Nanobody variants against a Hyphomicrobiales amidohydrolase

The target was an amidohydrolase from Hyphomicrobiales, possibly a single domain of it: MADTSARLFNCCTGHAAPDWKQFERLELAGCMDDPSEPGHTLGLLPAFKAKFFTIYGRFPEPDGTCEAITDVFYPLEALEVAAELALLSGLPVIVHPSLADC

The starting nanobody, numbered sequentially along its chain, was: DVQLVESGGGLVQPGGSLRLSCAASGFTSSILVMGWFRQAPGKEREFIGAISWRSGSPFYAVSVKGRFTISRDNSKNTLYLQMNSLRPEDTAVYYCAAVAPRTGDYYYGKHYWGQGTLVTVSS

In silico complex, binder last:
Amino acid sequence: MADTSARLFNCCTGHAAPDWKQFERLELAGCMDDPSEPGHTLGLLPAFKAKFFTIYGRFPEPDGTCEAITDVFYPLEALEVAAELALLSGLPVIVHPSLADC
Amino acid sequence: DVQLVESGGGLVQPGGSLRLSCAASGFTSSILVMGWFRQAPGKEREFIGAISWRSGSPFYAVSVKGRFTISRDNSKNTLYLQMNSLRPEDTAVYYCAAVAPRTGDYYYGKHYWGQGTLVTVSS
């Protein structure tokens, strides 16, 4: 298995766990790079269209934005990582419906 | 009724070993991950380690890496913690925790906790 820090926190500074208290929940979604806008990501994709899967921390209202925590390439591994992060953080996890059928 | 029941705690001398068990029952969906936490008196609860239920891949807190081993038996829905080279600072109540999905609410991780088992490391 790859290094745990890189597996769980590869979108976080220094591959370190974020301050979980800033988030109200975690979310898992399928993603791909936006081919029309380099450096941008298209999210909320169904699993068959996704190039990778991201677990996000969702800021509470009124902000409502999110912060990427880790990218994972395989859907079954992404479900495992989401559960591992849920355990570590104590936060609930939203799994978007296209991934719930994996 | 979902239950996590820890067992195996007790008094042990420094340098000794102890094995904890956590039996899981009553889950209607597959367990995704199980793990161990501990809480010493007057301290915050501390993550020890966890294991992904399908893959069997464990991961550990730095404080216990090399001394503690997590394993599971899928057929019995039981999590284990083997603790070796125990030190007085390992004295704590050890808690088992699990995450399993909840369908219909887009929640992945409903968290389940056991009542804990006391480990005392003392001469």

All structures, and all effects on binding, were computed rather than measured.

The first trial, S55E in the nanobody's CDR2, was computed to be strongly unfavorable. Ser55 had only grazed target Glu80, and the variant could not be placed reliably on the target. Repulsion between neighboring carboxylates is a plausible cause, though there were no new contacts to inspect.

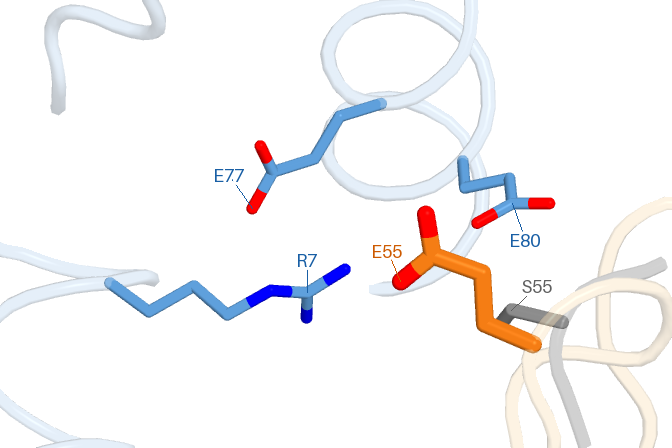
S55E is shown with the old side chain in gray, the new one in orange, and target Arg7, Glu77 and Glu80 in blue. Throughout, dashed lines are the polar contacts of just the one model drawn; the description keeps to bonds found in a majority of the models.

F59A, also in CDR2, ranked far lower than the starting design. The phenyl ring had rested against target Thr4, Leu8 and Glu84, and with alanine no dependable complex emerged. A methyl group presumably could not cover the surface that the ring had buried.

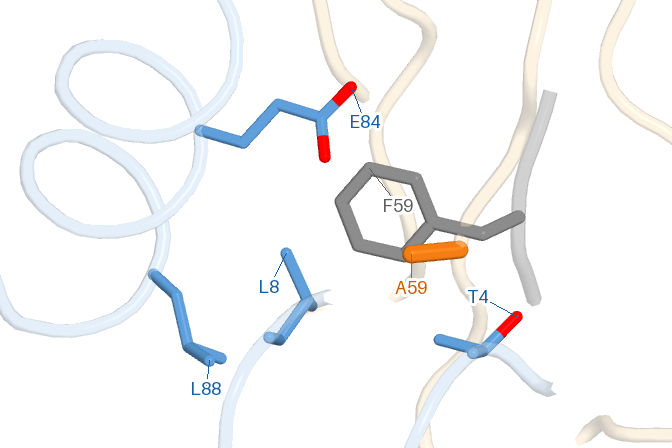
F59A is shown with target Thr4, Leu8, Glu84 and Leu88.

The CDR2 change S57R was predicted to boost binding, and this variant became the current lead. Serine had made no lasting contact, whereas arginine lay against target Arg7. Despite their like charges, arginines can stack their flat guanidinium groups, so the added packing may have outweighed the repulsion.

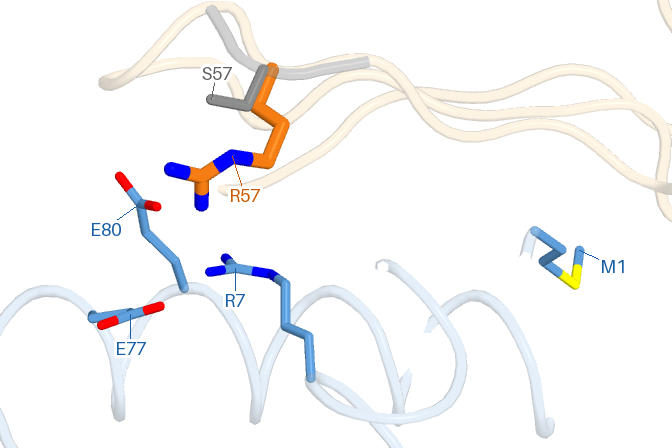
S57R is shown with target Met1, Arg7, Glu77 and Glu80.

With V99Q in CDR3, the modelled interface deteriorated. Valine had touched Ala86 and Leu87 on a target helix; glutamine met Ala83 and Ala86 but gave up Leu87. A polar amide was probably a poor match for this nonpolar helical face.

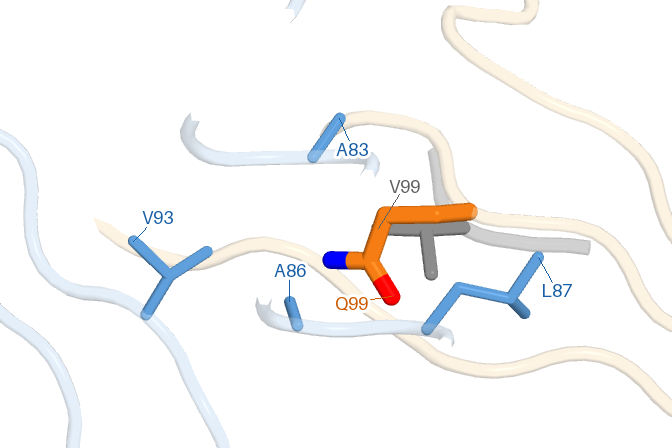
V99Q is shown with target Ala83, Ala86, Leu87 and Val93.

G109L in CDR3 ranked higher and joined S57R in the current lead. Leucine kept glycine's main-chain hydrogen bond to target Val93 and added side-chain contact with Val93 and Val95, apparently covering a hydrophobic patch on that strand. Elsewhere, nanobody Leu32, Val99 and Tyr107 gained contact with target Leu79, Ala83 and Pro97, respectively.

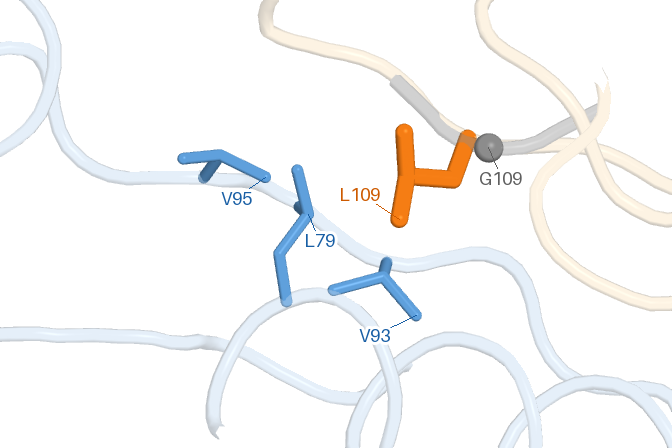
G109L is shown with target Leu79, Val93 and Val95.

V99I was computed to be neutral, so valine stayed. Both side chains sat against target Ala83, Ala86 and Leu87, suggesting that the site had room for an extra carbon but little use for it. Nanobody His111 gained a hydrogen bond to the backbone of target Leu87 while losing touch with Leu91.

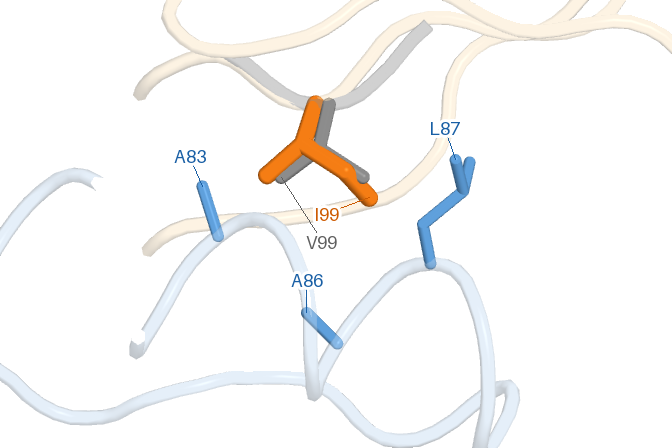
V99I is shown with target Ala83, Ala86 and Leu87.

The CDR3 change Y107N ranked about level with the current lead and was not kept. Asparagine traded the ring's contacts with target Pro97 and Ala100 for packing against Val95. The main-chain hydrogen bond to Val95 survived, and it may have mattered more than the side chain did.

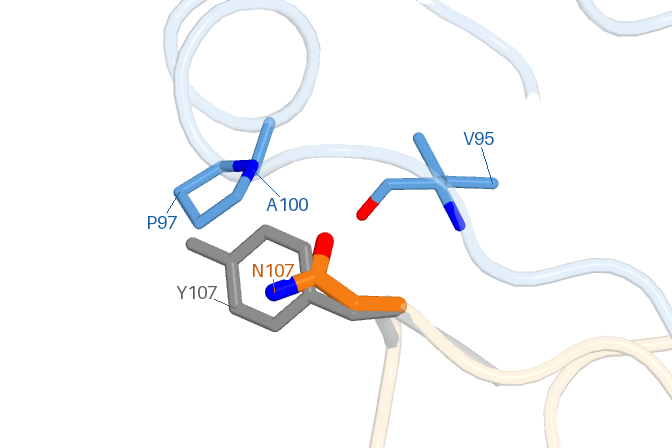
Y107N is shown with target Val95, Pro97 and Ala100.

In CDR1, L32M left predicted binding essentially unchanged, and leucine was retained. Methionine, similarly sized and also nonpolar, covered the same target residues, Leu79 and Ala83. A salt bridge appeared between nanobody Arg57 and target Glu80 without any evident net benefit.

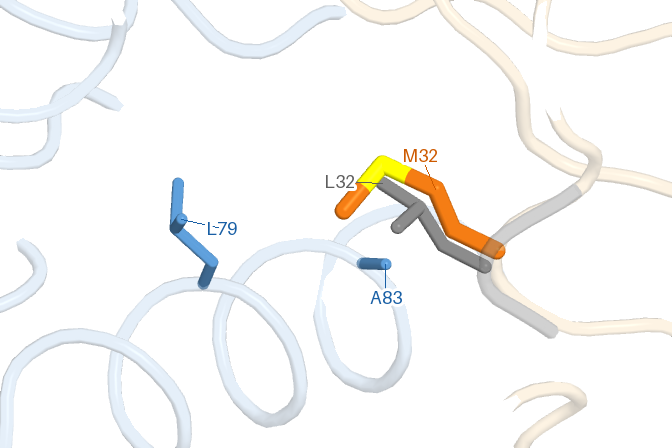
L32M is shown with target Leu79 and Ala83.

L109V was predicted to diminish binding. Valine preserved both the main-chain hydrogen bond and the packing with target Val93, but no longer reached Val95. Nanobody Tyr107, Tyr108 and His111 also lost contact with target Ala100, Pro92 and Leu87, respectively. The position seemed to need leucine's length as well as its hydrophobicity.

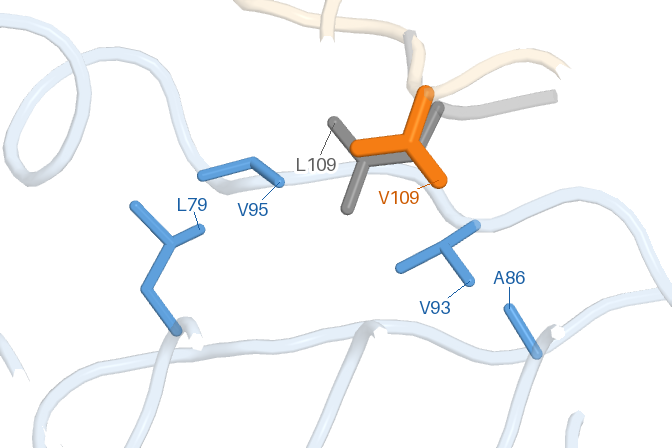
L109V is shown with target Leu79, Ala86, Val93 and Val95.

With H111F in CDR3, the modelled interface deteriorated sharply. Histidine had donated a hydrogen bond to the backbone of target Ala86 while nestling among Ala86, Leu87, Gly90 and Leu91, where the helix gives way to a loop. Phenylalanine lacked a side-chain donor and lost both that bond and Leu91. Nanobody Val99 also parted from target Ala86, although nanobody Leu109 picked up target Ala82 and Ala83.

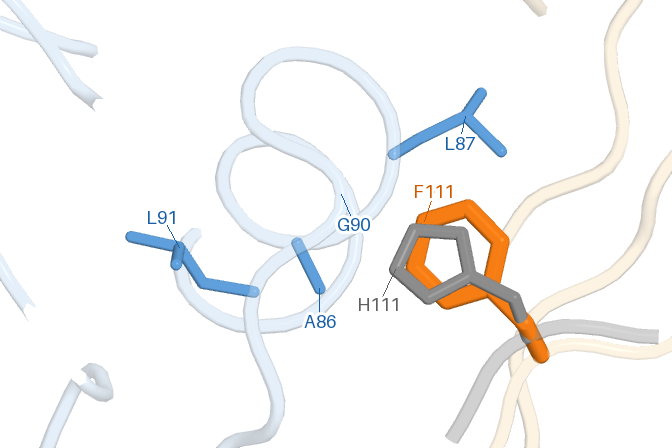
H111F is shown with target Ala86, Leu87, Gly90 and Leu91.

H111Y ranked far lower than the current lead. Tyrosine kept all of histidine's packing partners and hydrogen-bonded to the backbone of target Ala86 and Leu91, so a missing bond could not explain both aromatic variants. Nanobody Leu109 again gained target Ala82 and Ala83, while nanobody Val99 lost target Ala86 and nanobody Tyr108 lost target Pro92. Either larger ring may have disturbed the seating of its neighbors.

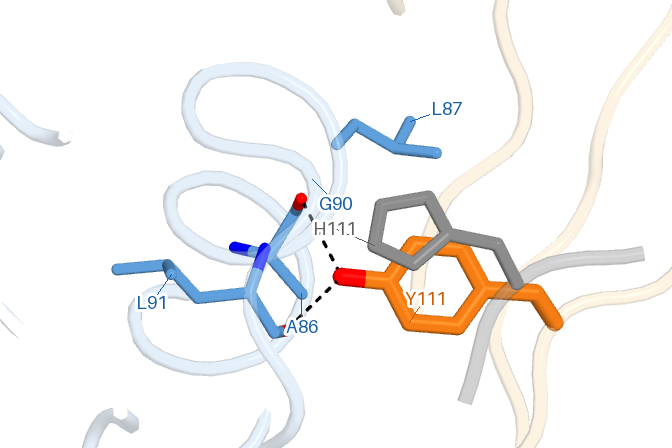
H111Y is shown with target Ala86, Leu87, Gly90 and Leu91.

R54V in CDR2 was computed to make little difference and was not carried forward. Arginine's salt bridge to target Glu80 gave way to simple packing against the same residue. Surface ion pairs often return little more than it costs to strip away their water, which may have been the case here.

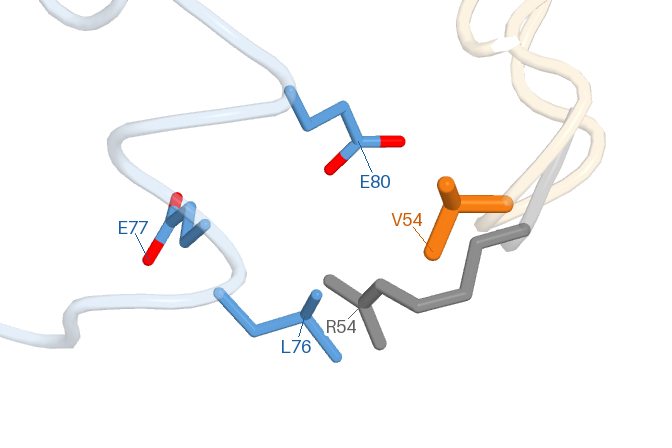
R54V is shown with target Leu76, Glu77 and Glu80.

With P101L in CDR3, the modelled interface improved, and the change entered the current lead. Proline had made no persistent contact and leucine only brushed target Val95, so direct contact explained little. Nanobody Tyr106 gained target Ile94, and nanobody Leu109 gained target Ala82 and Ala83. Meanwhile, nanobody Tyr108 lost its packing with target Pro92 and Ile94, and nanobody Arg54 lost its salt bridge. Removing proline's backbone restraint perhaps let the loop settle differently.

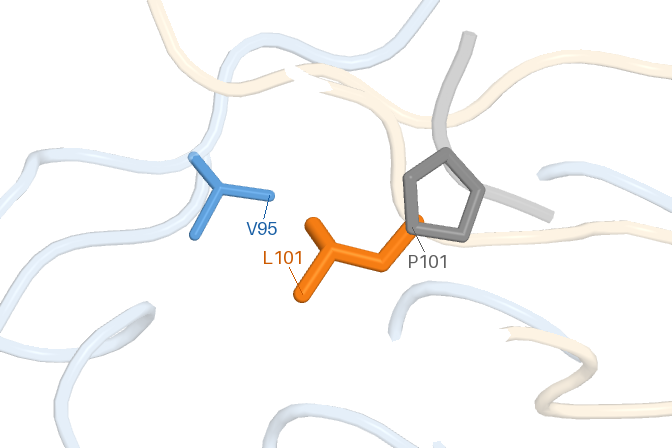
P101L is shown with target Val95.

Y107M neither raised nor lowered the ranking appreciably, and tyrosine stayed. Methionine reproduced the main-chain hydrogen bond to target Val95 and the contacts with Val95 and Ala100. As with asparagine, the aromatic ring appeared dispensable.

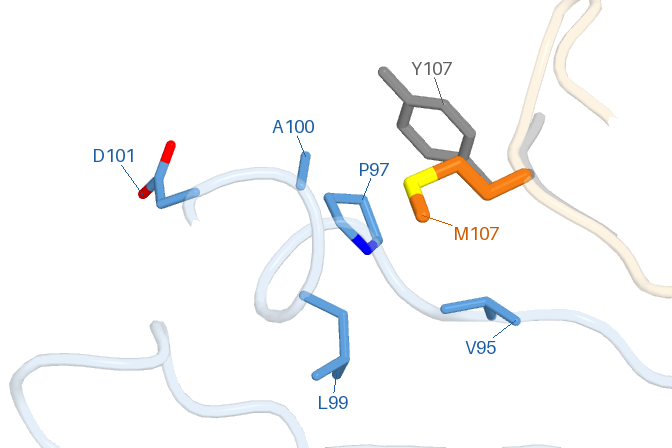
Y107M is shown with target Val95, Pro97, Leu99, Ala100 and Asp101.

Y108F in CDR3 was computed to be neutral and was not adopted. In the current lead, tyrosine only skimmed target Val93, Ile94 and Val95, and phenylalanine lay just as lightly on Val93 and Val95, so the hydroxyl probably contributed little. Nanobody Arg54 regained its salt bridge to target Glu80, while nanobody Arg57 lost its packing against target Arg7.

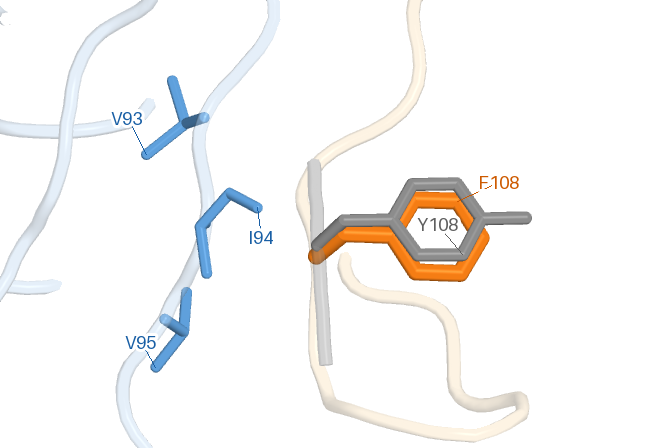
Y108F is shown with target Val93, Ile94 and Val95.

V99T was predicted to diminish binding greatly. Threonine has nearly valine's shape, with a hydroxyl replacing a methyl, yet it held only target Ala83 and let go of Ala86 and Leu87. Nanobody His111 also lost target Gly90. So close a match in size pointed to polarity as the likely problem.

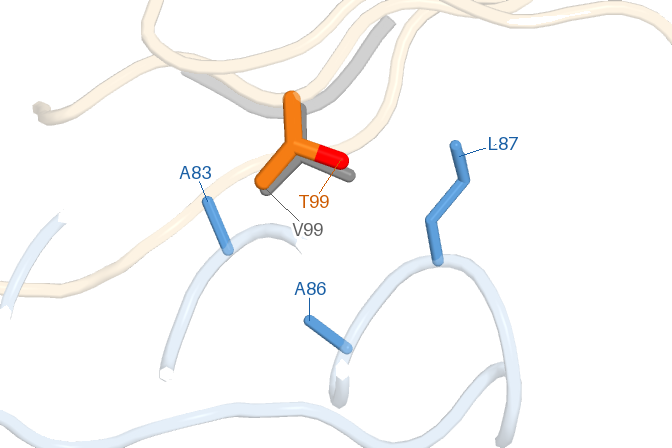
V99T is shown with target Ala83, Ala86 and Leu87.

V99E was computed to be unfavorable. Glutamate retained valine's contacts with target Ala83, Ala86 and Leu87, but nanobody His111 lost its hydrogen bond to target Ala86 and its packing against Ala86 and Gly90. Burying a charge against this helix was probably costly, although the contacts did not make clear why threonine had fared even worse.

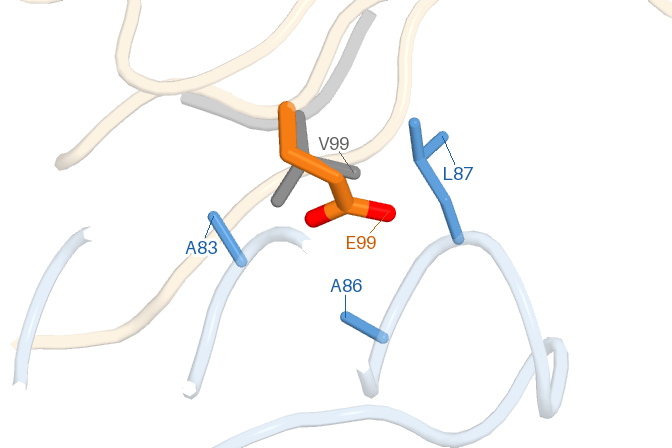
V99E is shown with target Ala83, Ala86 and Leu87.

With Y107F, the modelled interface held steady, and the current lead was retained. Phenylalanine made the same main-chain hydrogen bond to target Val95 and the same contacts with Val95 and Ala100, implying little role for the tyrosine hydroxyl.

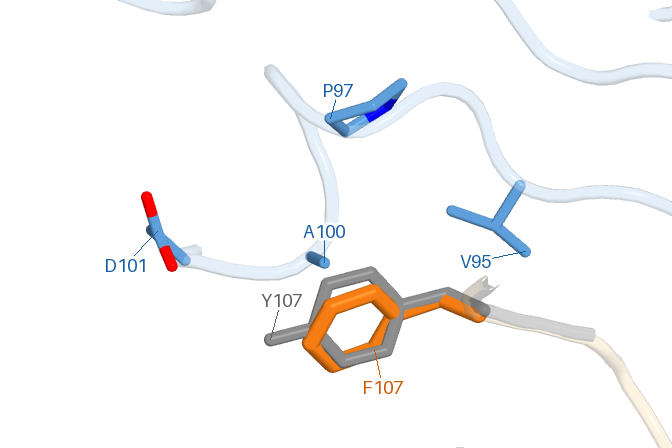
Y107F is shown with target Val95, Pro97, Ala100 and Asp101.

The best design overall carried S57R, G109L and P101L. It ranked far higher than the starting nanobody, and its interface was predicted with confidence. Its sequence was: DVQLVESGGGLVQPGGSLRLSCAASGFTSSILVMGWFRQAPGKEREFIGAISWRSGRPFYAVSVKGRFTISRDNSKNTLYLQMNSLRPEDTAVYYCAAVALRTGDYYYLKHYWGQGTLVTVSS

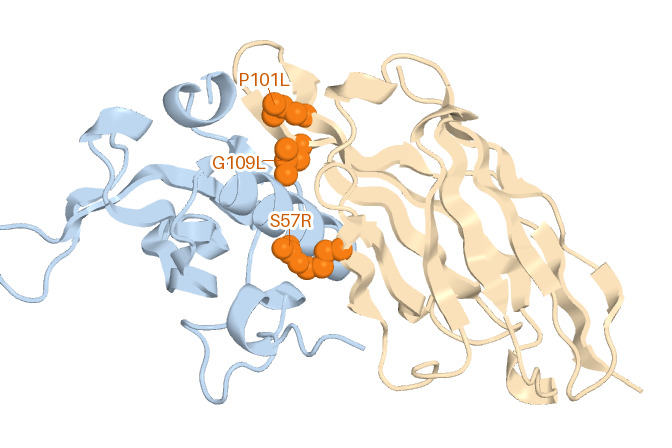
The whole final complex is shown with the target in pale blue, the nanobody in pale orange, and the side chains that differ from the start as orange spheres.

The predictions favored a binder that covered the target helix around Ala83, Ala86, Leu87 and Leu88 with nonpolar side chains. Nanobody Leu32, Val33, Phe37, Phe47 and Val99 supplied these, with methionine acceptable at position 32 and isoleucine at 99. Beside the helix, nanobody positions 107 and 109 formed main-chain hydrogen bonds to the target strand at Val95 and Val93. Position 107 tolerated every side chain tried, whereas 109 did best with leucine, long enough to span strand and helix. Leucine was also preferred to proline at 101, and compact histidine at 111 suited the end of the target helix.

In CDR2, the predictions favored the ring of Phe59 against target Thr4, Glu84 and Leu88, and arginine at 57 beside target Arg7, while nanobody Ser52 supplied a hydrogen bond to target Glu84. The nanobody's charge at 54 and hydroxyl at 108 appeared optional. For predicted binding, the things to avoid were polar or charged residues at 99, larger aromatic rings at 111, short side chains at 109, loss of the ring at 59, and a glutamate at 55 next to target Glu80.